Engineer: An arginine on one strand of the target, a bacterial thioredoxin-like fold domain-containing protein, meets three glutamates from our antibody Fv.

The target sequence is MRHKLEIYVADDCPTCTETVNLANIIVNRYANLDVDLINLNNPDTICPDNVFAVPTFIYNERIIFLGNPSLQELDAYFWETGDP

The starting Fv is VH: EVKLHQSGAELVNPGASVKISCKAPGYTFTSSLIEWVKQRPGHGLEWIGEISLRSGWTNYNEKFKDKATFTADTSSNTAYMQLSSLTSDDSAVYYCAKNNFIYWGQGTTVTVSS VL: DIELTQSPSSMYASLGERVTITCKASQDVRGLLNWFQQKPGKSPKTLIYHASRLNDGVPSRFSGSGSGQDYSLIISSLEFEDMGIYYCLQERRLPLTFGGGTKLELK

In silico complex, binder last:
């Protein structure tokens, strides 16, 4: 089973441009992650009831970052879990 | 306000098993994790583990992986925790919680008799 | 496992007093820290989630602050109904862990 990373963003979100760039980096850096970039302004999207702000990073249904992490924080998180 | 409804108090013999239910009202596609928590008198709160109502994935605290078993019934939005091989150390109030612990069940008291 | 150390373990305070309860984590929890109040015989009630976000229906005298390893719950002016036990919880890493609790009693 592939591990899933959901990244929630919105149009009215100044830091979400950086989030989109991070998502592209993550896709290229962690081949075993299934990465979904989800824009809450999309009318087909249902906002999760555990997401109260953007950007929010959800790994396997659990929030792991509020706001944008650094690359070092991403590496440390996944290295410490031993997952992807 | 969202309330989680847990099954009622249990008085059980040592060595037996119990199964506690936790029913979430309504279903949301993305907010499906149910957390299980133990509280003994005079002790704090201990995280037992969690189950996704949507996918059935489980994560157990290593301390409880031989004690607790989680199951779920997606059609009824109900999570279950079975506690096996009960001892006096298992006498506690057990809570379920949801959505980053924002919503809590009312608690289920389990008393293991001597 | 991330250990959470709450301080103080218990305290007495007067009505109207500013109360600060701290939670120190053994590792950076990146703001994924919640605060609960529990009254005798009741379920925990979530006061603060994600370090500083006030839960719906919680009085504005409650606030949370902190980052990294150091977090605080603040009651700006203590009320009679604030008596109880306060817990912190980290959701940064499995297993999820709670602080040992802070018992708050009114004088």
């Amino acid at each position: 089973m592939r591990h899933k990373l959901e990244i929630y963003v919105a149009d009215d979100c100044p830091t979400c441009t950086e989030t989109v760039n991070l998502a592209n980096i993550i896709v290229n850096r962690y081949a075993n992650l299934d990465v979904d970039l989800i824009n809450l302004n999309n009318p087909d999207t249902i906002c999760p009831d555990n997401v109260f702000a953007v950007p929010t990073f959800i790994y396997n249904e659990r929030i792991i970052f509020l706001g944008n992490p650094s690359l070092q924080e991403l590496d440390a998180y996944f290295w410490e879990t031993g997952d992807p | 306000e969202v309330k989680l409804h847990q099954s009622g108090a249990e008085l059980v013999n040592p060595g037996a098993s119990v199964k506690i239910s936790c029913k979430a009202p309504g279903y949301t596609f993305t907010s499906s994790l149910i957390e299980w928590v133990k509280q003994r008198p005079g002790h704090g709160l201990e995280w037992i583990g969690e189950i996704s109502l949507r996918s059935g994935w489980t994560n157990y605290n290593e301390k409880f992986k031989d004690k607790a078993t989680f199951t779920a019934d997606t059609s009824s939005n109900t999570a279950y925790m079975q506690l096996s091989s009960l001892t006096s150390d298992d006498s506690a109030v057990y809570y379920c919680a949801k959505n980053n612990f924002i919503y809590w069940g009312q608690g289920t008291t389990v008393t293991v008799s001597s | 496992d991330i250990e959470l150390t709450q301080s103080p373990s218990s305290m007495y305070a007067s009505l109207g007093e500013r109360v600060t309860i701290t939670c120190k984590a053994s590792q950076d929890v990146r703001g994924l820290l919640n605060w609960f109040q529990q009254k005798p015989g009741k379920s925990p009630k979530t006061l603060i989630y994600h370090a500083s976000r006030l839960n719906d229906g919680v009085p504005s005298r409650f606030s949370g602050s902190g980052s990294g390893q150091d977090y605080s719950l603040i009651i700006s002016s203590l009320e009679f109904e604030d008596m109880g036990i306060y817990y912190c919880l980290q959701e940064r890493r499995l297993p999820l862990t709670f602080g040992g609790g802070t018992k708050l009693e009114l004088k």

Analyst: That is Arg62, salt-bridged to H:Glu35, H:Glu50 and L:Glu91. H: and L: mark the heavy and light chains, unprefixed residues are the target's, and numbering is sequential along each chain. The structures are models, so every effect on binding is a prediction. We compare each mutant with the template, the best design so far.

Engineer: What about H:Leu33Glu + H:Asn99Gln + L:Glu91Tyr? The leucine lies against Glu61 and Arg62, the asparagine grazes Asp49, and the glutamate pairs with Arg62.

Analyst: This mutant is expected to reduce affinity sharply. No reliable pose emerges. Removing a partner of Arg62 and putting an acid beside Glu61 are both plausible causes.

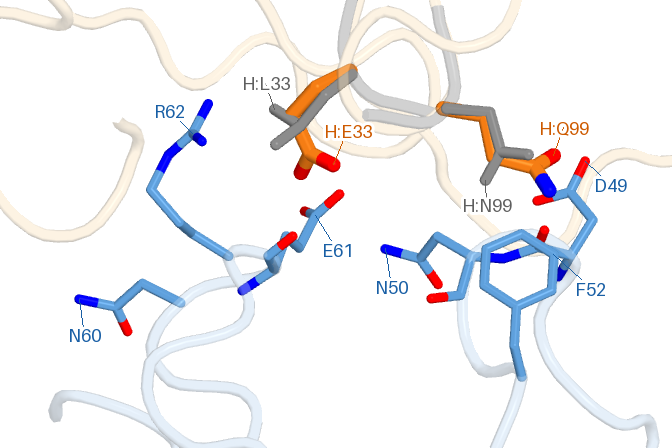
H:Leu33Glu + H:Asn99Gln overlaid on the template's pose near Asp49, Glu61 and Arg62, with old side chains gray, new ones orange and target residues blue. Dashes in these pictures mark polar contacts in a single prediction; the text follows the consensus of the predictions, so the two can differ.

Engineer: And H:Trp57Arg + H:Asn100Ser? The CDR-H2 tryptophan rests on Met1, while the CDR-H3 asparagine brushes Asn50 and Ile63.

Analyst: The pair is expected to enhance affinity and becomes the template. H:Arg57 lies against Asn60, H:Ser100 skims Asn50, and L:Arg93 loses Tyr77. Arginine may suit this polar loop better than tryptophan, though either edit could be responsible.

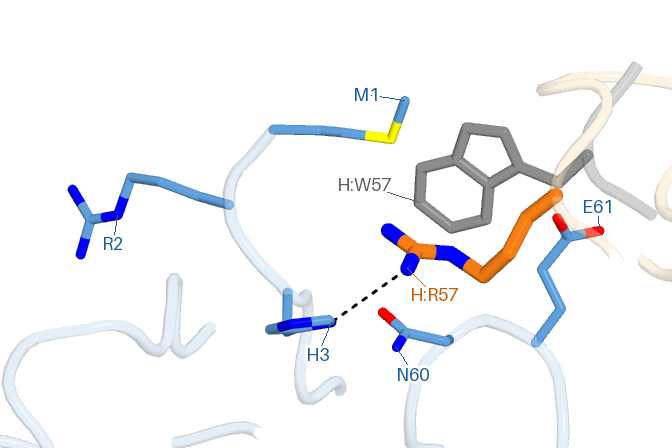
H:Trp57Arg beside Met1, Arg2, His3 and Asn60.

Engineer: How does H:Leu33Thr + H:Ser100Gln fare? The leucine covers Glu61 and Arg62, and the serine just reaches Asn50.

Analyst: A large reduction in affinity is expected. H:Thr33 hydrogen-bonds to Glu61 and H:Gln100 meets Ile63, but both position 33 and L:Leu94 lose their packing on Arg62. Nonpolar cover for that arginine may matter more than an added hydrogen bond.

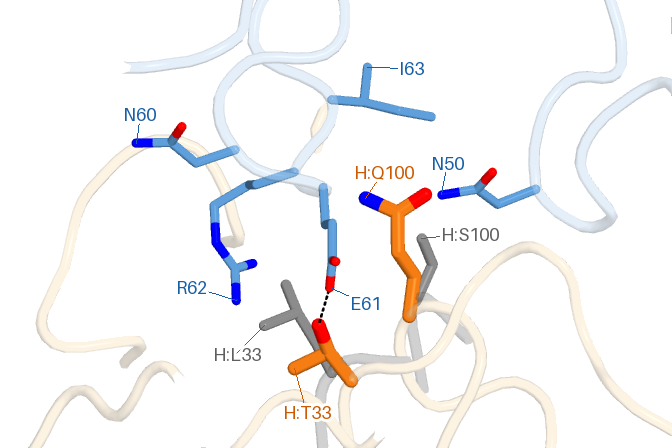
H:Leu33Thr + H:Ser100Gln near Asn50, Glu61, Arg62 and Ile63.

Engineer: What of H:Ser31Ala in CDR-H1? That serine has no persistent contact in the template.

Analyst: Expected affinity stays about level, so the serine remains. Alanine grazes Asp49 and Asn50, while H:Asn99 slips off Asp49. The hydroxyl apparently contributes little here.

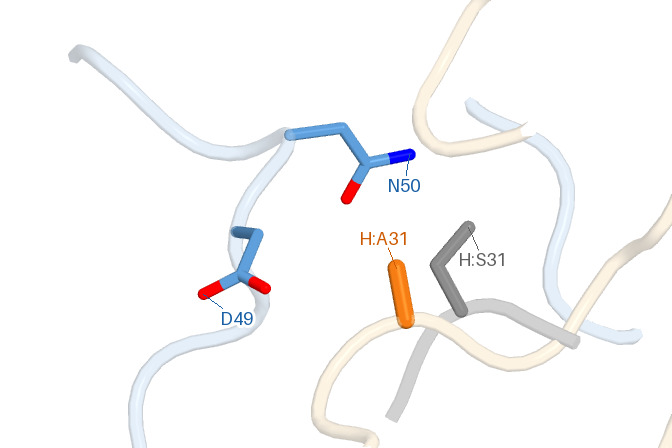
H:Ser31Ala next to Asp49 and Asn50.

Engineer: Consider H:Glu50Gln + H:Ser52His + L:Arg30Met. The glutamate pairs with Arg62, and the serine hydrogen-bonds to Glu61. The arginine lies on Phe65, pairs with Glu73 and bonds to the Leu66 and Asn68 backbone.

Analyst: Together they are expected to reduce affinity greatly, and the model cannot place the Fv with confidence. Two charged partners and a small hydrogen-bonding residue go at once, so this mutant cannot show which matters most.

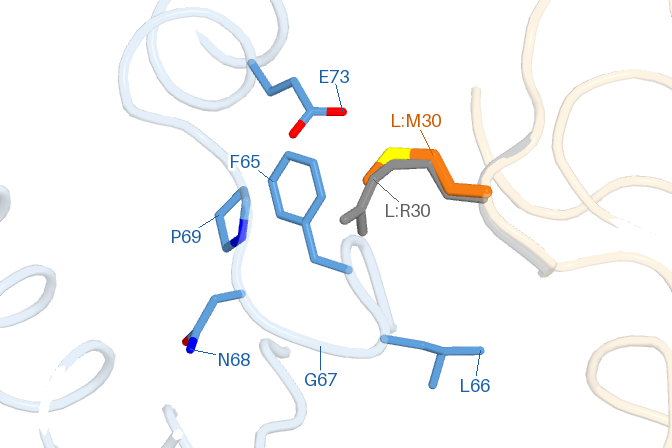
L:Arg30Met overlaid on the template's pose near Phe65, Leu66, Asn68 and Glu73.

Engineer: What happens with H:Arg54Lys + L:His50Leu? The arginine forms a salt bridge with Glu61, and the histidine sits against Phe52 and Leu66.

Analyst: They are expected to reduce affinity. L:Leu50 keeps both hydrophobic neighbors, but H:Lys54 hardly reaches Glu61. Elsewhere, L:Arg93 regains Tyr77 and L:Arg30 packs less against Glu73. The lost salt bridge is a plausible cost, since lysine keeps the charge without arginine's reach.

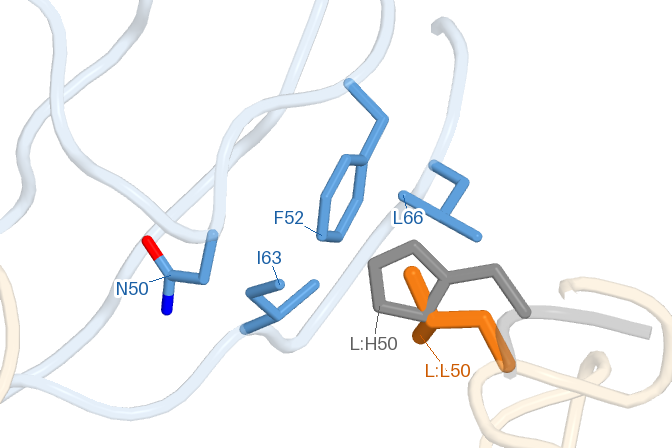
L:His50Leu beside Phe52 and Leu66.

Engineer: And H:Ser55Thr + L:Arg30Met? The serine brushes Glu61, and the arginine has its Phe65, Glu73 and backbone contacts.

Analyst: Little change in affinity is expected, and the template stands. H:Thr55 still brushes Glu61. L:Met30 lies against Phe65 and Glu73 without the polar bonds, so a long nonpolar chain seems sufficient. That points to the heavy-chain edits in the earlier triple mutant containing L:Arg30Met.

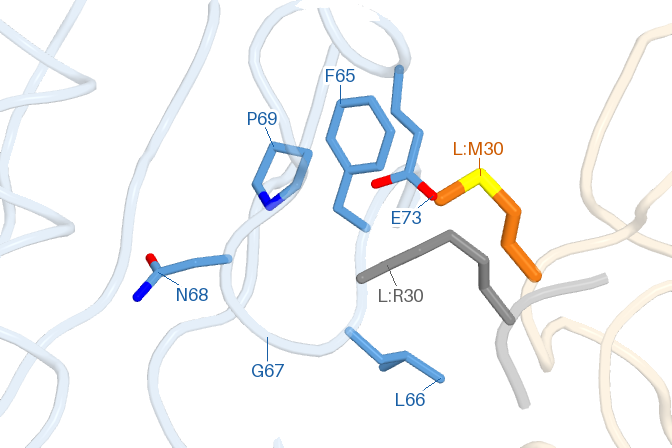
L:Arg30Met among Phe65, Leu66, Asn68 and Glu73.

Engineer: What about L:Leu32Met? This CDR-L1 leucine nestles against Ile63, Ile64 and Leu66.

Analyst: It is expected to leave affinity much the same, so leucine stays. Methionine keeps all three contacts, as suits another flexible hydrophobic chain. New hydrogen bonds from H:Ser55 to Glu61 and H:Asn99 to the Asp49 backbone bring no clear benefit.

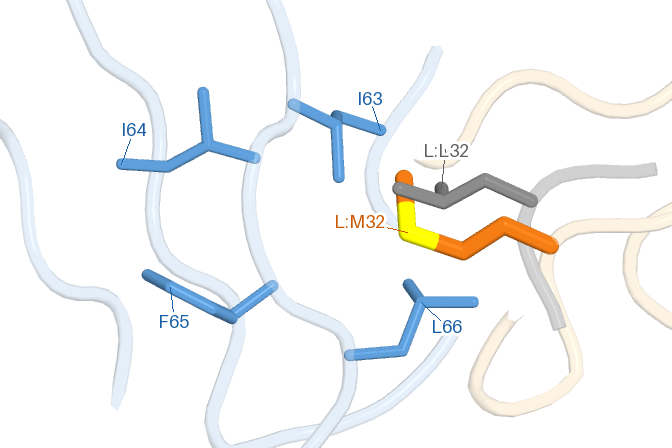
L:Leu32Met against Ile63, Ile64 and Leu66.

Engineer: How about H:Ser31Thr + H:Asn99Thr? The serine lacks a stable partner, and the asparagine rests on Asp49.

Analyst: Enhanced affinity is expected, and both edits enter the template. H:Thr31 fits against Pro48, Asp49 and Asn50, and H:Thr99 against the latter two. Neighboring H:Thr30 gains hydrogen bonds to Asp49 and the Cys47 backbone. Small branched side chains may fit this loop more snugly, though their shares are unresolved.

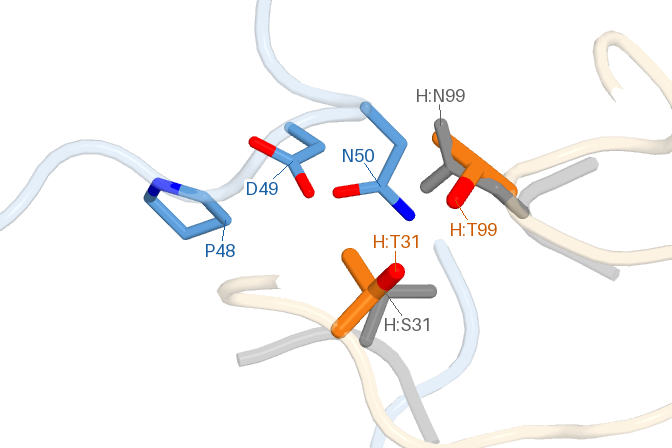
H:Ser31Thr + H:Asn99Thr along Pro48, Asp49 and Asn50.

Engineer: What does H:Glu50Asp do? That glutamate is one of Arg62's partners.

Analyst: This single edit is expected to enhance affinity and is carried forward. Aspartate keeps the salt bridge, so the contacts do not explain the gain. Perhaps the shorter acid fits better or gives up less flexibility on binding.

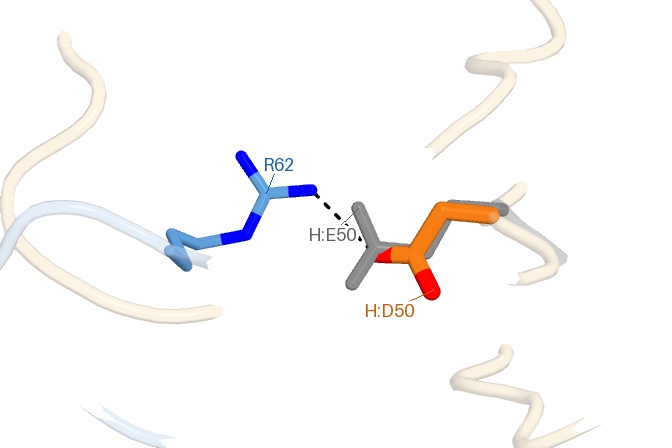
H:Glu50Asp facing Arg62.

Engineer: And H:Phe29Ser + H:Ser32Asn? The phenylalanine grazes Asp49, and the serine grazes Glu61.

Analyst: Expected affinity hardly moves, and neither is kept. H:Ser29 has no lasting contact, H:Asn32 hydrogen-bonds to Glu61, and H:Ser100 bonds to Asn50. However, H:Thr30 and H:Thr31 loosen their hold around Asp49, so gains and losses may cancel.

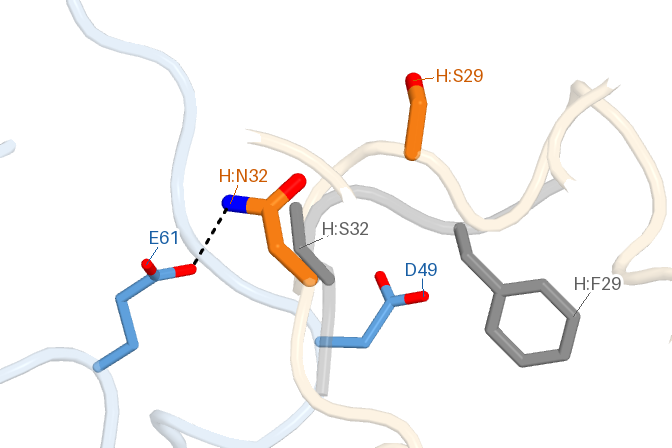
H:Phe29Ser + H:Ser32Asn near Asp49 and Glu61.

Engineer: What of H:Phe29Ser + L:Gly31Leu + L:Tyr49Glu? The phenylalanine skims Asp49, the glycine skims Leu66, and the framework tyrosine lies on Phe52.

Analyst: The trio is expected to enhance affinity, making it the template. H:Ser29 stays clear of the target, L:Leu31 only skims Leu66, and L:Glu49 still lies on Phe52, which explains little. The benefit may be indirect: H:Ser32 gains a backbone hydrogen bond to Glu61 and H:Ser100 engages Asn50, although H:Thr30 loses backbone bonds.

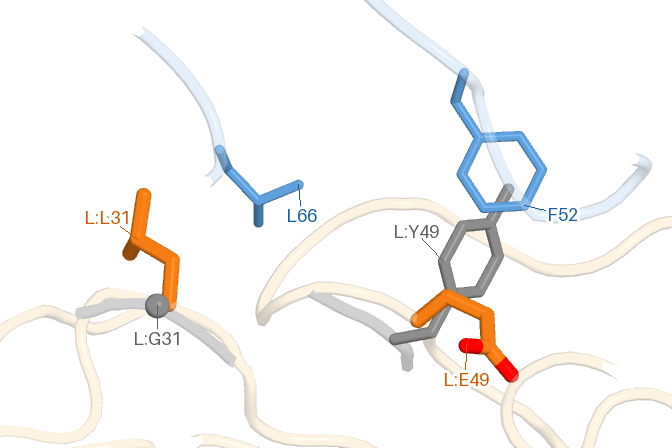
L:Gly31Leu + L:Tyr49Glu near Phe52 and Leu66.

Engineer: How does L:Leu32Lys fare? The leucine still touches Ile63, Ile64 and Leu66.

Analyst: It is expected to reduce affinity steeply. Lysine retains Ile63 and Leu66 but loses Ile64, and heavy-chain contacts with Glu61 and Asp49 shift. Since methionine is tolerated, the likely problem is burying a charge against this hydrophobic strand.

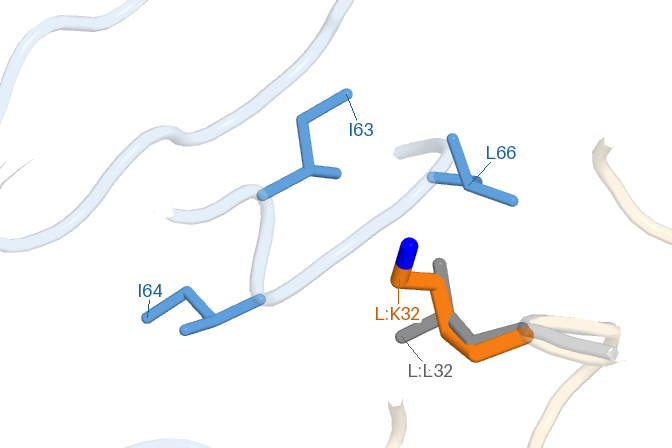
L:Leu32Lys against Ile63, Ile64 and Leu66.

Engineer: Consider H:Thr30Met + H:Arg57Lys + L:Leu96Met. The threonine rests on Ile46 and the leucine on Arg62. The arginine lies on Asn60 and hydrogen-bonds to His3 and the Arg2 backbone.

Analyst: Reduced affinity is expected. H:Met30 moves to Pro48, H:Lys57 merely brushes Asn60, and L:Met96 scarcely meets Arg62, which also loses its salt bridge to L:Glu91. Losing that bridge and the bonds from H:Arg57 could each contribute.

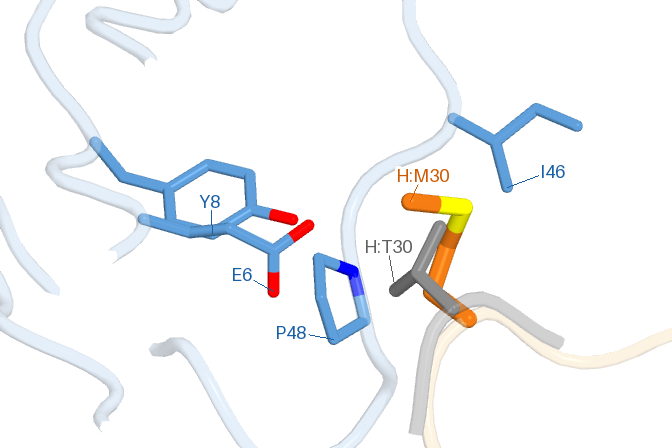
H:Thr30Met near Ile46 and Pro48.

Engineer: And L:Arg53Lys + L:Leu96Ser? The arginine leans on Phe52, and the leucine on Arg62.

Analyst: Affinity is expected to hold roughly steady, so the template is unchanged. L:Lys53 still leans on Phe52, while L:Ser96 has only slight contact with Arg62. Packing from L:Leu96 therefore looks dispensable, provided the salt bridges survive.

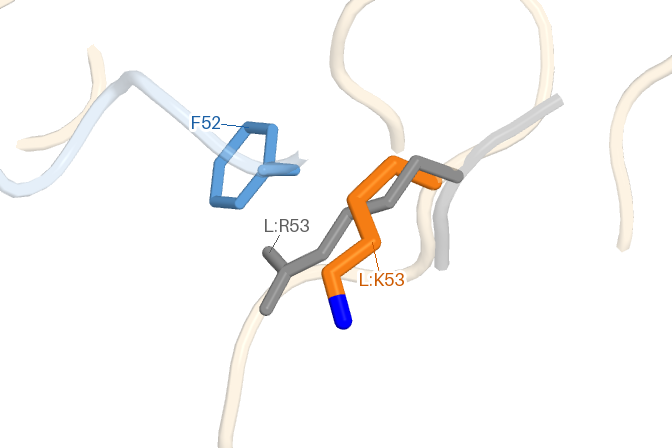
L:Arg53Lys beside Phe52.

Engineer: What about H:Ser32Tyr + H:Asp50His? The serine bonds to Glu61 through both backbone and side chain, and the aspartate pairs with Arg62.

Analyst: These edits are expected to reduce affinity. H:Tyr32 keeps the backbone bond but trades the side-chain bond for packing. H:His50 offers Arg62 a hydrogen bond in place of a salt bridge. Losing the acid would fit the earlier glutamine result, though neither mutant isolates it.

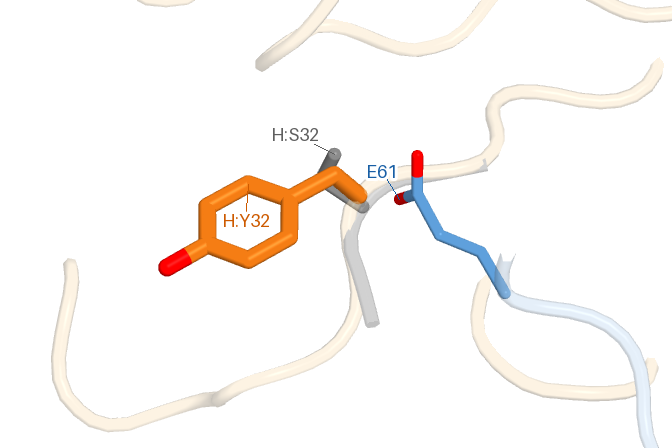
H:Ser32Tyr next to Glu61.

Engineer: Which design comes out best overall?

Analyst: The one carrying H:Phe29Ser + H:Ser31Thr + H:Glu50Asp + H:Trp57Arg + H:Asn99Thr + H:Asn100Ser + L:Gly31Leu + L:Tyr49Glu. It is expected to enhance affinity greatly over the start, and its modeled interface is confident.

Its sequence is VH: EVKLHQSGAELVNPGASVKISCKAPGYTSTTSLIEWVKQRPGHGLEWIGDISLRSGRTNYNEKFKDKATFTADTSSNTAYMQLSSLTSDDSAVYYCAKTSFIYWGQGTTVTVSS VL: DIELTQSPSSMYASLGERVTITCKASQDVRLLLNWFQQKPGKSPKTLIEHASRLNDGVPSRFSGSGSGQDYSLIISSLEFEDMGIYYCLQERRLPLTFGGGTKLELK

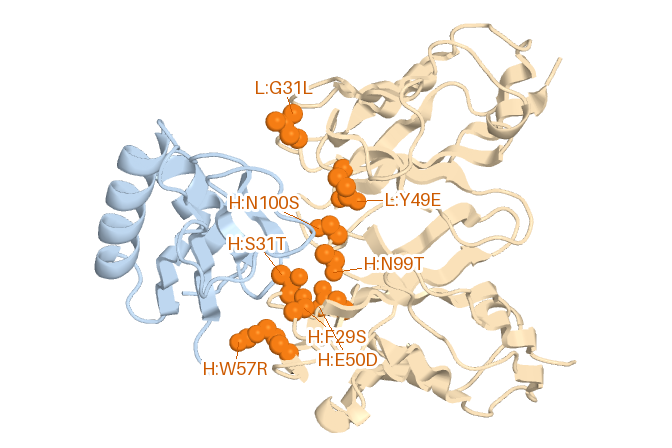
The final complex, with the target pale blue, the binder pale orange and side chains that differ from the start as orange spheres.

Engineer: So what does this target want from a binder?

Analyst: The predictions favor acids around Arg62, namely H:Glu35, L:Glu91 and the shorter H:Asp50, with nonpolar cover from H:Leu33 and L:Leu94. Glu61 takes hydrogen bonds from small residues, H:Ser32 and H:Ser52. The Ile63, Ile64 and Leu66 patch calls for leucine or methionine at L:32, while neighboring Phe52 accepts varied side chains. Compact polar residues at H:99 and H:100 suit Asp49 and Asn50, and H:Arg57 reaches Arg2, His3 and Asn60.

The clearest thing to avoid is lysine at L:32. With less certainty, because the edits come in combination, the predictions also disfavor removing Arg62's acidic partners, making H:33 polar, and replacing H:Arg54 or H:Arg57 with lysine.